The target is a DUF2118 domain-containing protein from Ignicoccus, possibly just one domain of it. The site in question spans strands and neighbouring loops, with aromatic and aliphatic side chains among charged ones.

Target sequence: MSVYEFPKLFVEGIDGEEYLEITDNSAKISKEPSSPKLGKVPLEIDLEEIVDLLGERVKRSFAVYNPRKKVVIYVREGTPIKILRVDHKKVLIELSEGDEINLDSTYAHGITSKGEYRRFRSKVKGIVVLVHWKPLGGRDIYHVIVAERNAVKMVPLSDGKDY

Starting minibinder, 66 residues: VPRRPRSEYERRIRARIEEILDEVLEGDPGASKEDRRELIDALMRRYPPDPEFAELVESAMARLSR

Here is the predicted structure of the unmutated complex.
């Protein structure tokens, strides 16, 4: 019986308690760094450390492990991105890293300060590479980062067993 | 300071779901019963029912039916 687990975020050039190793066909989490070094960081990282919001590009290579999909999503520095921002009293993002987002699909739901329900439809298409949450002043601010499918590397996470 | 990764993850998950459910149940004059049900349905799609969360969602749905 599984329970919900948070994604893990790994950033190039950062030391952490865990590191991600990515090959052509799989990924592995370990205690020792590899090349390139992808160290685990908190999901609450300042988004501008890894994404250039104004320039709409990845600032530092990063990877997200999505434990429900059992997939690692890797994007390289310089990758063009699209950014969907949602700022409401409470926000639910329906998508997770590795999901495909399509034009006009509902991807988020919001509740205003007056309790009003809002639905958010995507104006972009691609692969969700990061869902970033920043609570601010009693509000939820989410940035959903989307990249083109051909710019994203998606590989399964191995469970650490030798075959 | 020692790390507590598993219990912290569990607390954050439960707290987040409870916050959303509280907003649905306390949310008010601007949200219809249909809107609240849509949000519950979206929550169930995002957090597929498993034993830990199914009880919370079922309780919220029952309260909306009253």

Every structure and binding outcome here is computed; none is measured in an assay. All mutations are in the binder, and each round builds on the running best. The starting design has no reliable predicted placement on the target.

## Round 1: Pro29

We begin with alanine in place of Pro29, a loop residue with no assignable contacts yet. Per the model, this probably boosts affinity, and it becomes the running best. Ala29 makes a backbone-to-backbone hydrogen bond with target Tyr117. Proline's constrained ring and missing amide hydrogen may hinder that pairing.

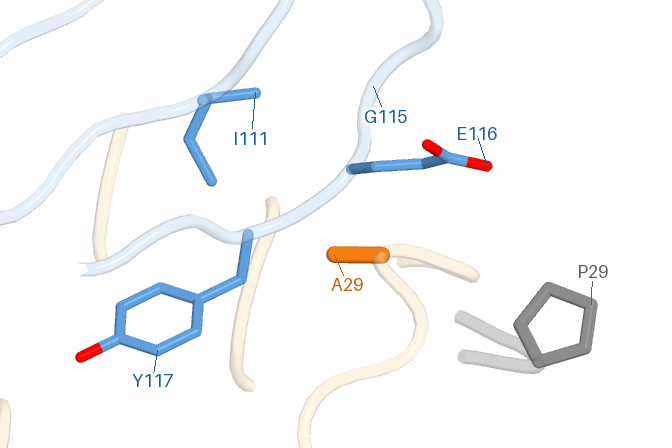
Alanine (orange) in place of Pro29 (gray, overlaid), with target Ile111, Gly115, Glu116 and Tyr117 in blue. In every panel, a dashed line is a polar contact in that particular model; a bond that most other predictions lack is treated as absent in the text.

## Round 2: Ala29 and Asp35

Glycine goes in place of both Ala29 and Asp35. Ala29 hydrogen-bonds to target Tyr117, while Asp35, in helix 2, rests against that tyrosine and salt-bridges to target Arg119. The predicted verdict is detrimental, so the pair is dropped. The binder no longer docks convincingly. Added flexibility or the lost aspartate could be responsible, but the mutations cannot be separated.

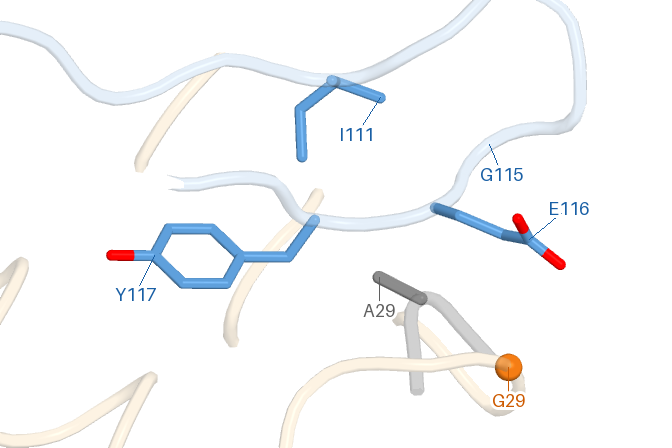
Glycine in place of Ala29, overlaid near target Gly115 and Tyr117.

## Round 3: Arg12

Next is glycine in place of Arg12, which lies against target Trp133 from helix 1. With this mutation, modelled affinity will probably increase, and it is kept. Gly12 only grazes Trp133. Binder Arg6 takes over from binder Tyr9 on target Phe6, so removing bulk may let the neighbours resettle, though the contacts offer no clear explanation.

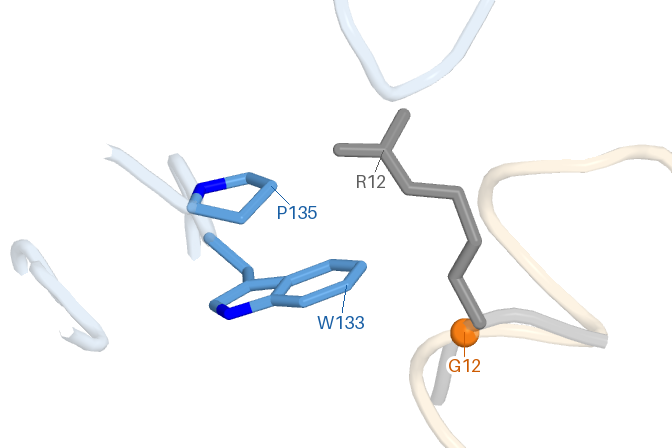
Glycine in place of Arg12, with target Trp133 and Pro135.

## Round 4: Arg6

Loop residue Arg6 hydrogen-bonds to the backbone of target Tyr4 and leans on target Phe6. If you put isoleucine in its place, predicted binding goes down, so arginine stays. Ile6 finds no lasting contact, perhaps because a short side chain branched near the backbone cannot reach Phe6.

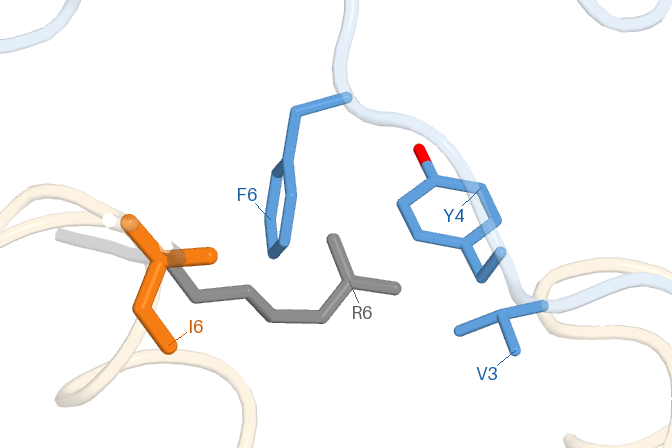
Isoleucine in place of Arg6, with target Val3, Tyr4 and Phe6.

## Round 5: Tyr9

This round puts tryptophan in place of Tyr9, a helix 1 residue that nestles against target Leu43, Glu44 and Trp133 and hydrogen-bonds to the Trp133 backbone. Computed affinity is diminished versus the running best, which stands. Trp9 touches target Trp133 and Tyr142 but gives up the other contacts. Tyrosine's smaller ring and hydroxyl probably fit better.

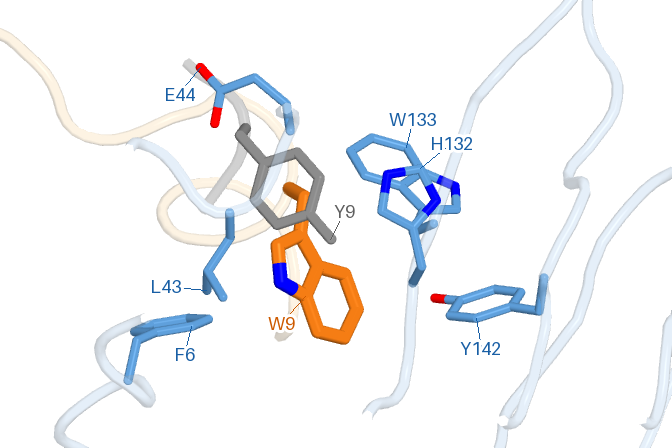
Tryptophan in place of Tyr9, with target Leu43, Glu44, Trp133 and Tyr142.

## Round 6: Arg46

Now glutamate goes in place of Arg46 in helix 2. The arginine runs along target Glu94, Leu95 and Ser96, hydrogen-bonding to target Tyr4 and the Leu95 backbone. Per the model, this probably lowers affinity sharply, and it is discarded. No dependable pose remains. A shorter, negative side chain plausibly loses those bonds and repels Glu94.

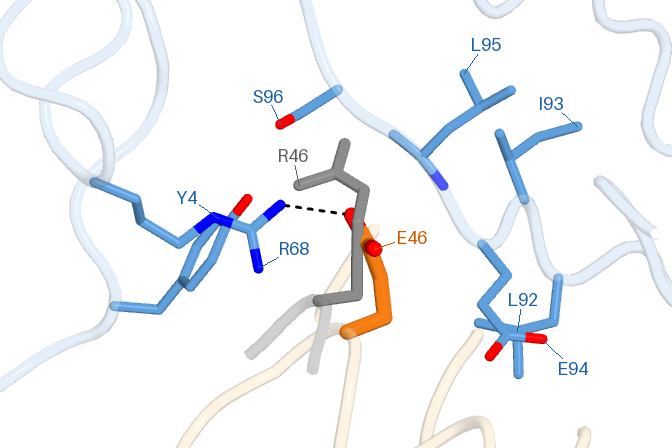
Glutamate in place of Arg46, with target Tyr4, Glu94, Leu95 and Ser96.

## Round 7: Glu10

The mutation is methionine in place of Glu10, which contacts target Phe6 from helix 1. The computed verdict is detrimental, so glutamate remains. Met10 meets target Val3 instead, and the binder shifts, parting its Ile13 from target Trp133 and its Ile20 from target Ile111. The new contacts apparently do not repay that lost packing.

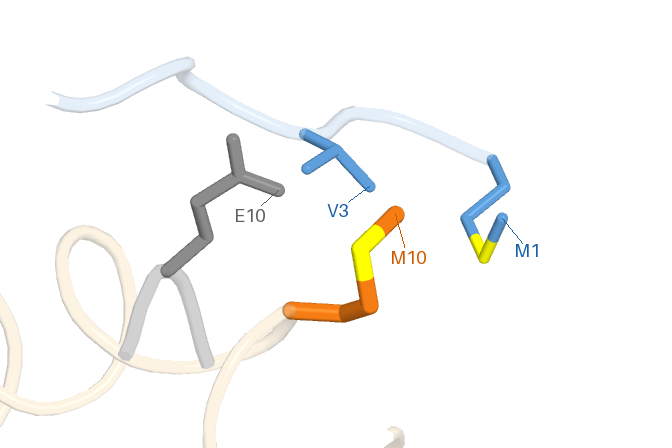
Methionine in place of Glu10, overlaid near target Met1 and Val3.

## Round 8: Ile13

Here we have arginine in place of Ile13, a helix 1 residue tucked against target Phe6 and Trp133. In that event, affinity is expected to decrease greatly, and the variant is set aside. Arg13 keeps only Phe6, and the pose moves. This aromatic patch likely accommodates a compact hydrocarbon better than a long, charged chain.

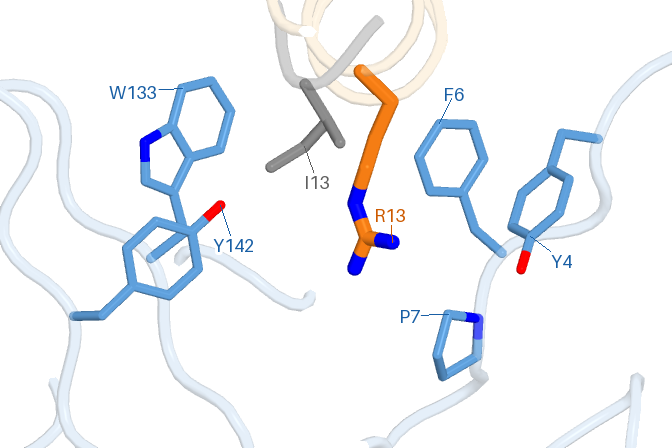
Arginine in place of Ile13, with target Tyr4, Phe6 and Trp133.

## Round 9: Val1 and Ala31

Both are loop residues: Val1 has no consistent partner, and Ala31 touches target Tyr117. If you put glutamine in place of Val1 and methionine in place of Ala31, predicted binding goes up, and both carry forward. Gln1 stays free, Met31 lies on Tyr117, and binder Glu38 now engages target Tyr117 and Arg119. Methionine may cover the ring better, but neither mutation is tested alone.

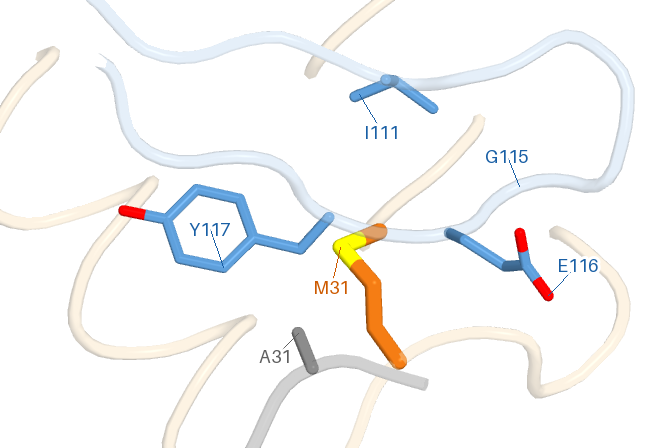
Methionine in place of Ala31, with target Gly115, Glu116 and Tyr117.

## Round 10: Tyr9 and Asp50

This pairs arginine in place of Tyr9 with proline in place of Asp50. Tyr9 sits against target Leu43, Glu44 and Trp133, while loop residue Asp50 brushes target Ser2 and Tyr4. Modelled affinity is diminished versus the running best, so neither is kept. Arg9 moves to target Phe6, and Pro50 rests on Tyr4. Losing tyrosine's fit would echo round 5, although the proline may contribute.

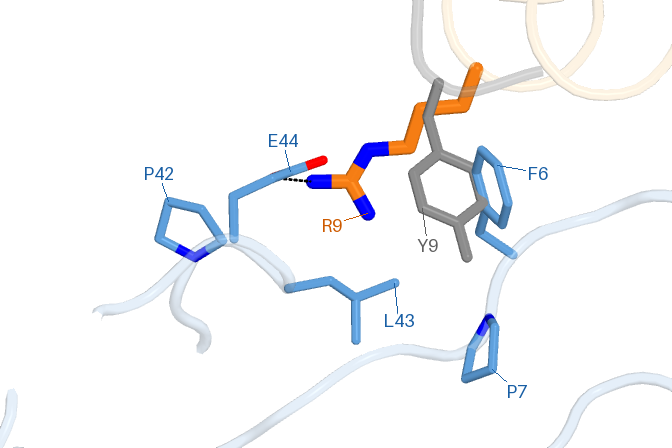
Arginine in place of Tyr9, overlaid near target Phe6, Leu43 and Glu44.

## Round 11: Pro49

Next comes glutamate in place of Pro49, a loop residue that only skims target Ser2. Per the model, this probably lowers affinity by a lot, so proline stays. The variant has no trustworthy placement. So light a contact hardly explains that; proline may instead hold the loop after helix 2 in shape.

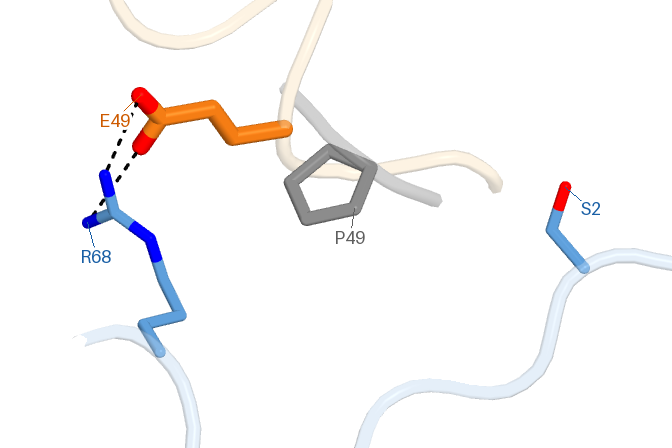
Glutamate in place of Pro49, with target Ser2 and Arg68.

## Round 12: Leu43

Tyrosine goes in place of the binder's Leu43, which just reaches target Leu92 from helix 2. The predicted verdict is strongly beneficial, making this the running best. Tyr43 also only grazes Leu92, but binder Ile20 now presses on that residue, and binder Arg14 meets target Phe6. The benefit may be indirect, with the larger ring adjusting how the helices sit together.

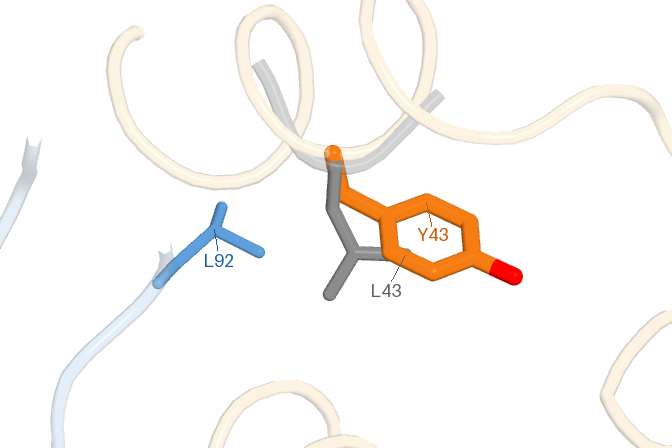
Tyrosine in place of binder Leu43, with target Leu92.

## Round 13: Leu39

Now take valine in place of Leu39, a helix 2 residue seated on target His109 and Ile111. With this mutation, computed affinity will probably decrease steeply, so leucine is retained. Val39 touches target His109 and Tyr117, while both it and binder Ile20 lose Ile111. Valine is probably too short, and it is also less favorable in helices.

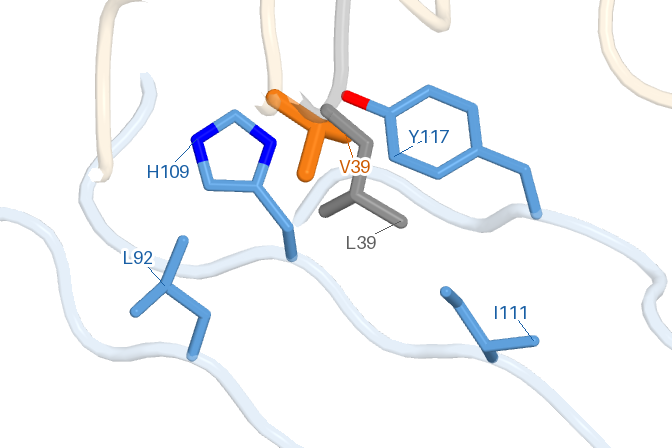
Valine in place of Leu39, with target His109, Ile111 and Tyr117.

## Round 14: Ile13

Binder Ile13 still sits against target Phe6 and Trp133. If you put phenylalanine in its place, predicted binding goes far down, and the running best is unchanged. Phe13 keeps both partners and adds target Tyr4, yet binder Ile20 loses target Ile111, as it does with arginine here. Larger side chains may lever helix 1 out of position.

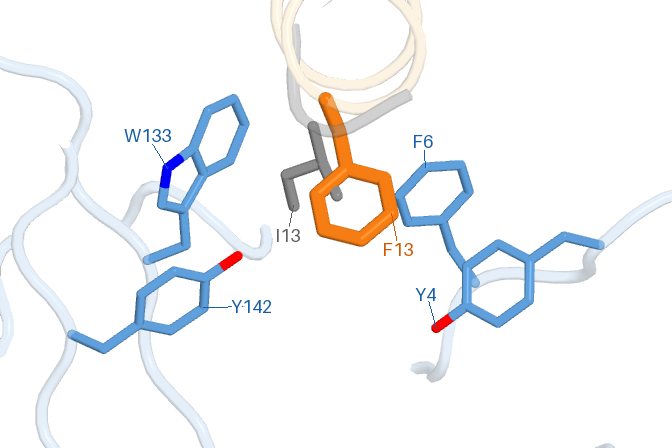
Phenylalanine in place of Ile13, with target Tyr4, Phe6 and Trp133.

## Round 15: Glu23

This round has valine in place of Glu23, a helix 1 residue that salt-bridges to target Lys90 and touches target Ile111. Expected affinity is greatly diminished versus the running best, so glutamate stays. Val23 contacts both partners but cannot pair with the lysine's charge, suggesting that the salt bridge matters.

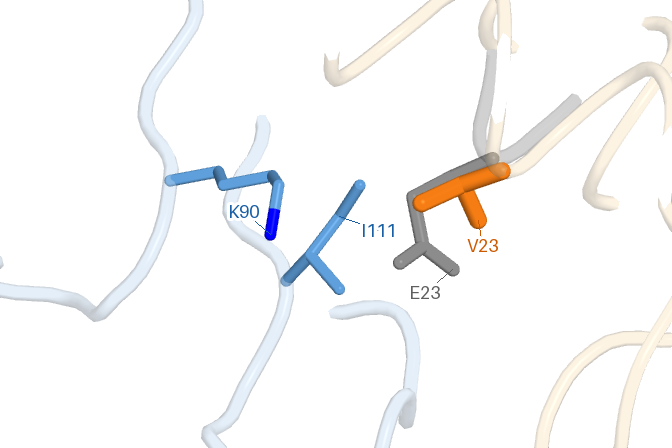
Valine in place of Glu23, with target Lys90 and Ile111.

## Round 16: Arg6

Here leucine goes in place of Arg6, which contacts target Phe6 and hydrogen-bonds to the backbone of target Tyr4. Per the model, this probably leaves affinity about the same, and arginine is kept. Leu6 loses the hydrogen bond but, unlike isoleucine, still reaches Phe6. That packing may matter more than the charge or the bond.

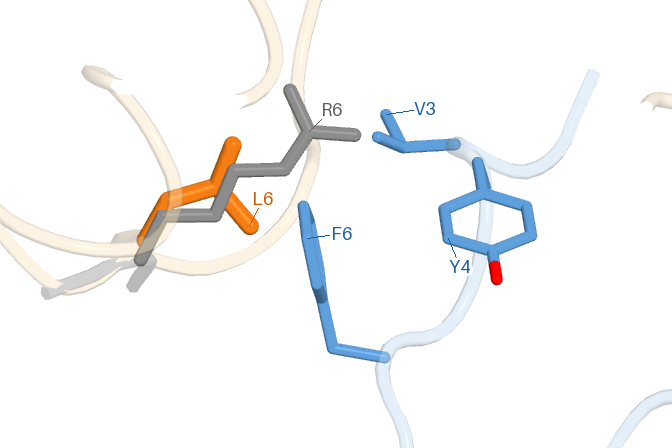
Leucine in place of Arg6, with target Val3, Tyr4 and Phe6.

## The overall best

The round 12 design is the best, predicted to bind far better than the start and with a confidently modelled interface. It carries Gln1, Gly12, Ala29, Met31 and Tyr43.

Final sequence: QPRRPRSEYERGIRARIEEILDEVLEGDAGMSKEDRRELIDAYMRRYPPDPEFAELVESAMARLSR

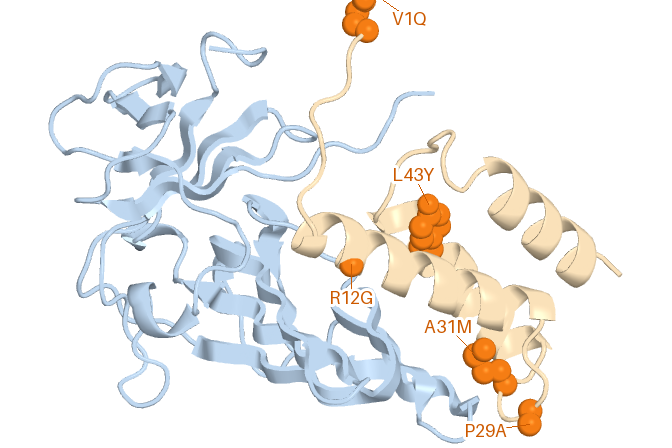
The final complex, with the target pale blue, the binder pale orange and side chains that differ from the start as orange spheres.

## What this target wants

On binder helix 1, the predictions favor tyrosine at 9 and a compact hydrophobe at 13 against target Trp133, plus glutamate at 23 for target Lys90. Binder Arg16 pairs with target Asp140, and binder Ile20 covers target Leu92 and Ile111, though neither is varied.

On helix 2, they favor leucine's reach at 39, tyrosine at 43 and arginine at 46 beside target Glu94. In the binder's loops, they favor proline at 49, a side chain at 6 that reaches target Phe6, alanine over proline at 29, and possibly methionine at 31 on target Tyr117.

They disfavor extra bulk at 13, glutamate at 46 or 49, valine at 23 or 39, isoleucine at 6, tryptophan at 9, methionine at 10, and glycines at 29 and 35 together.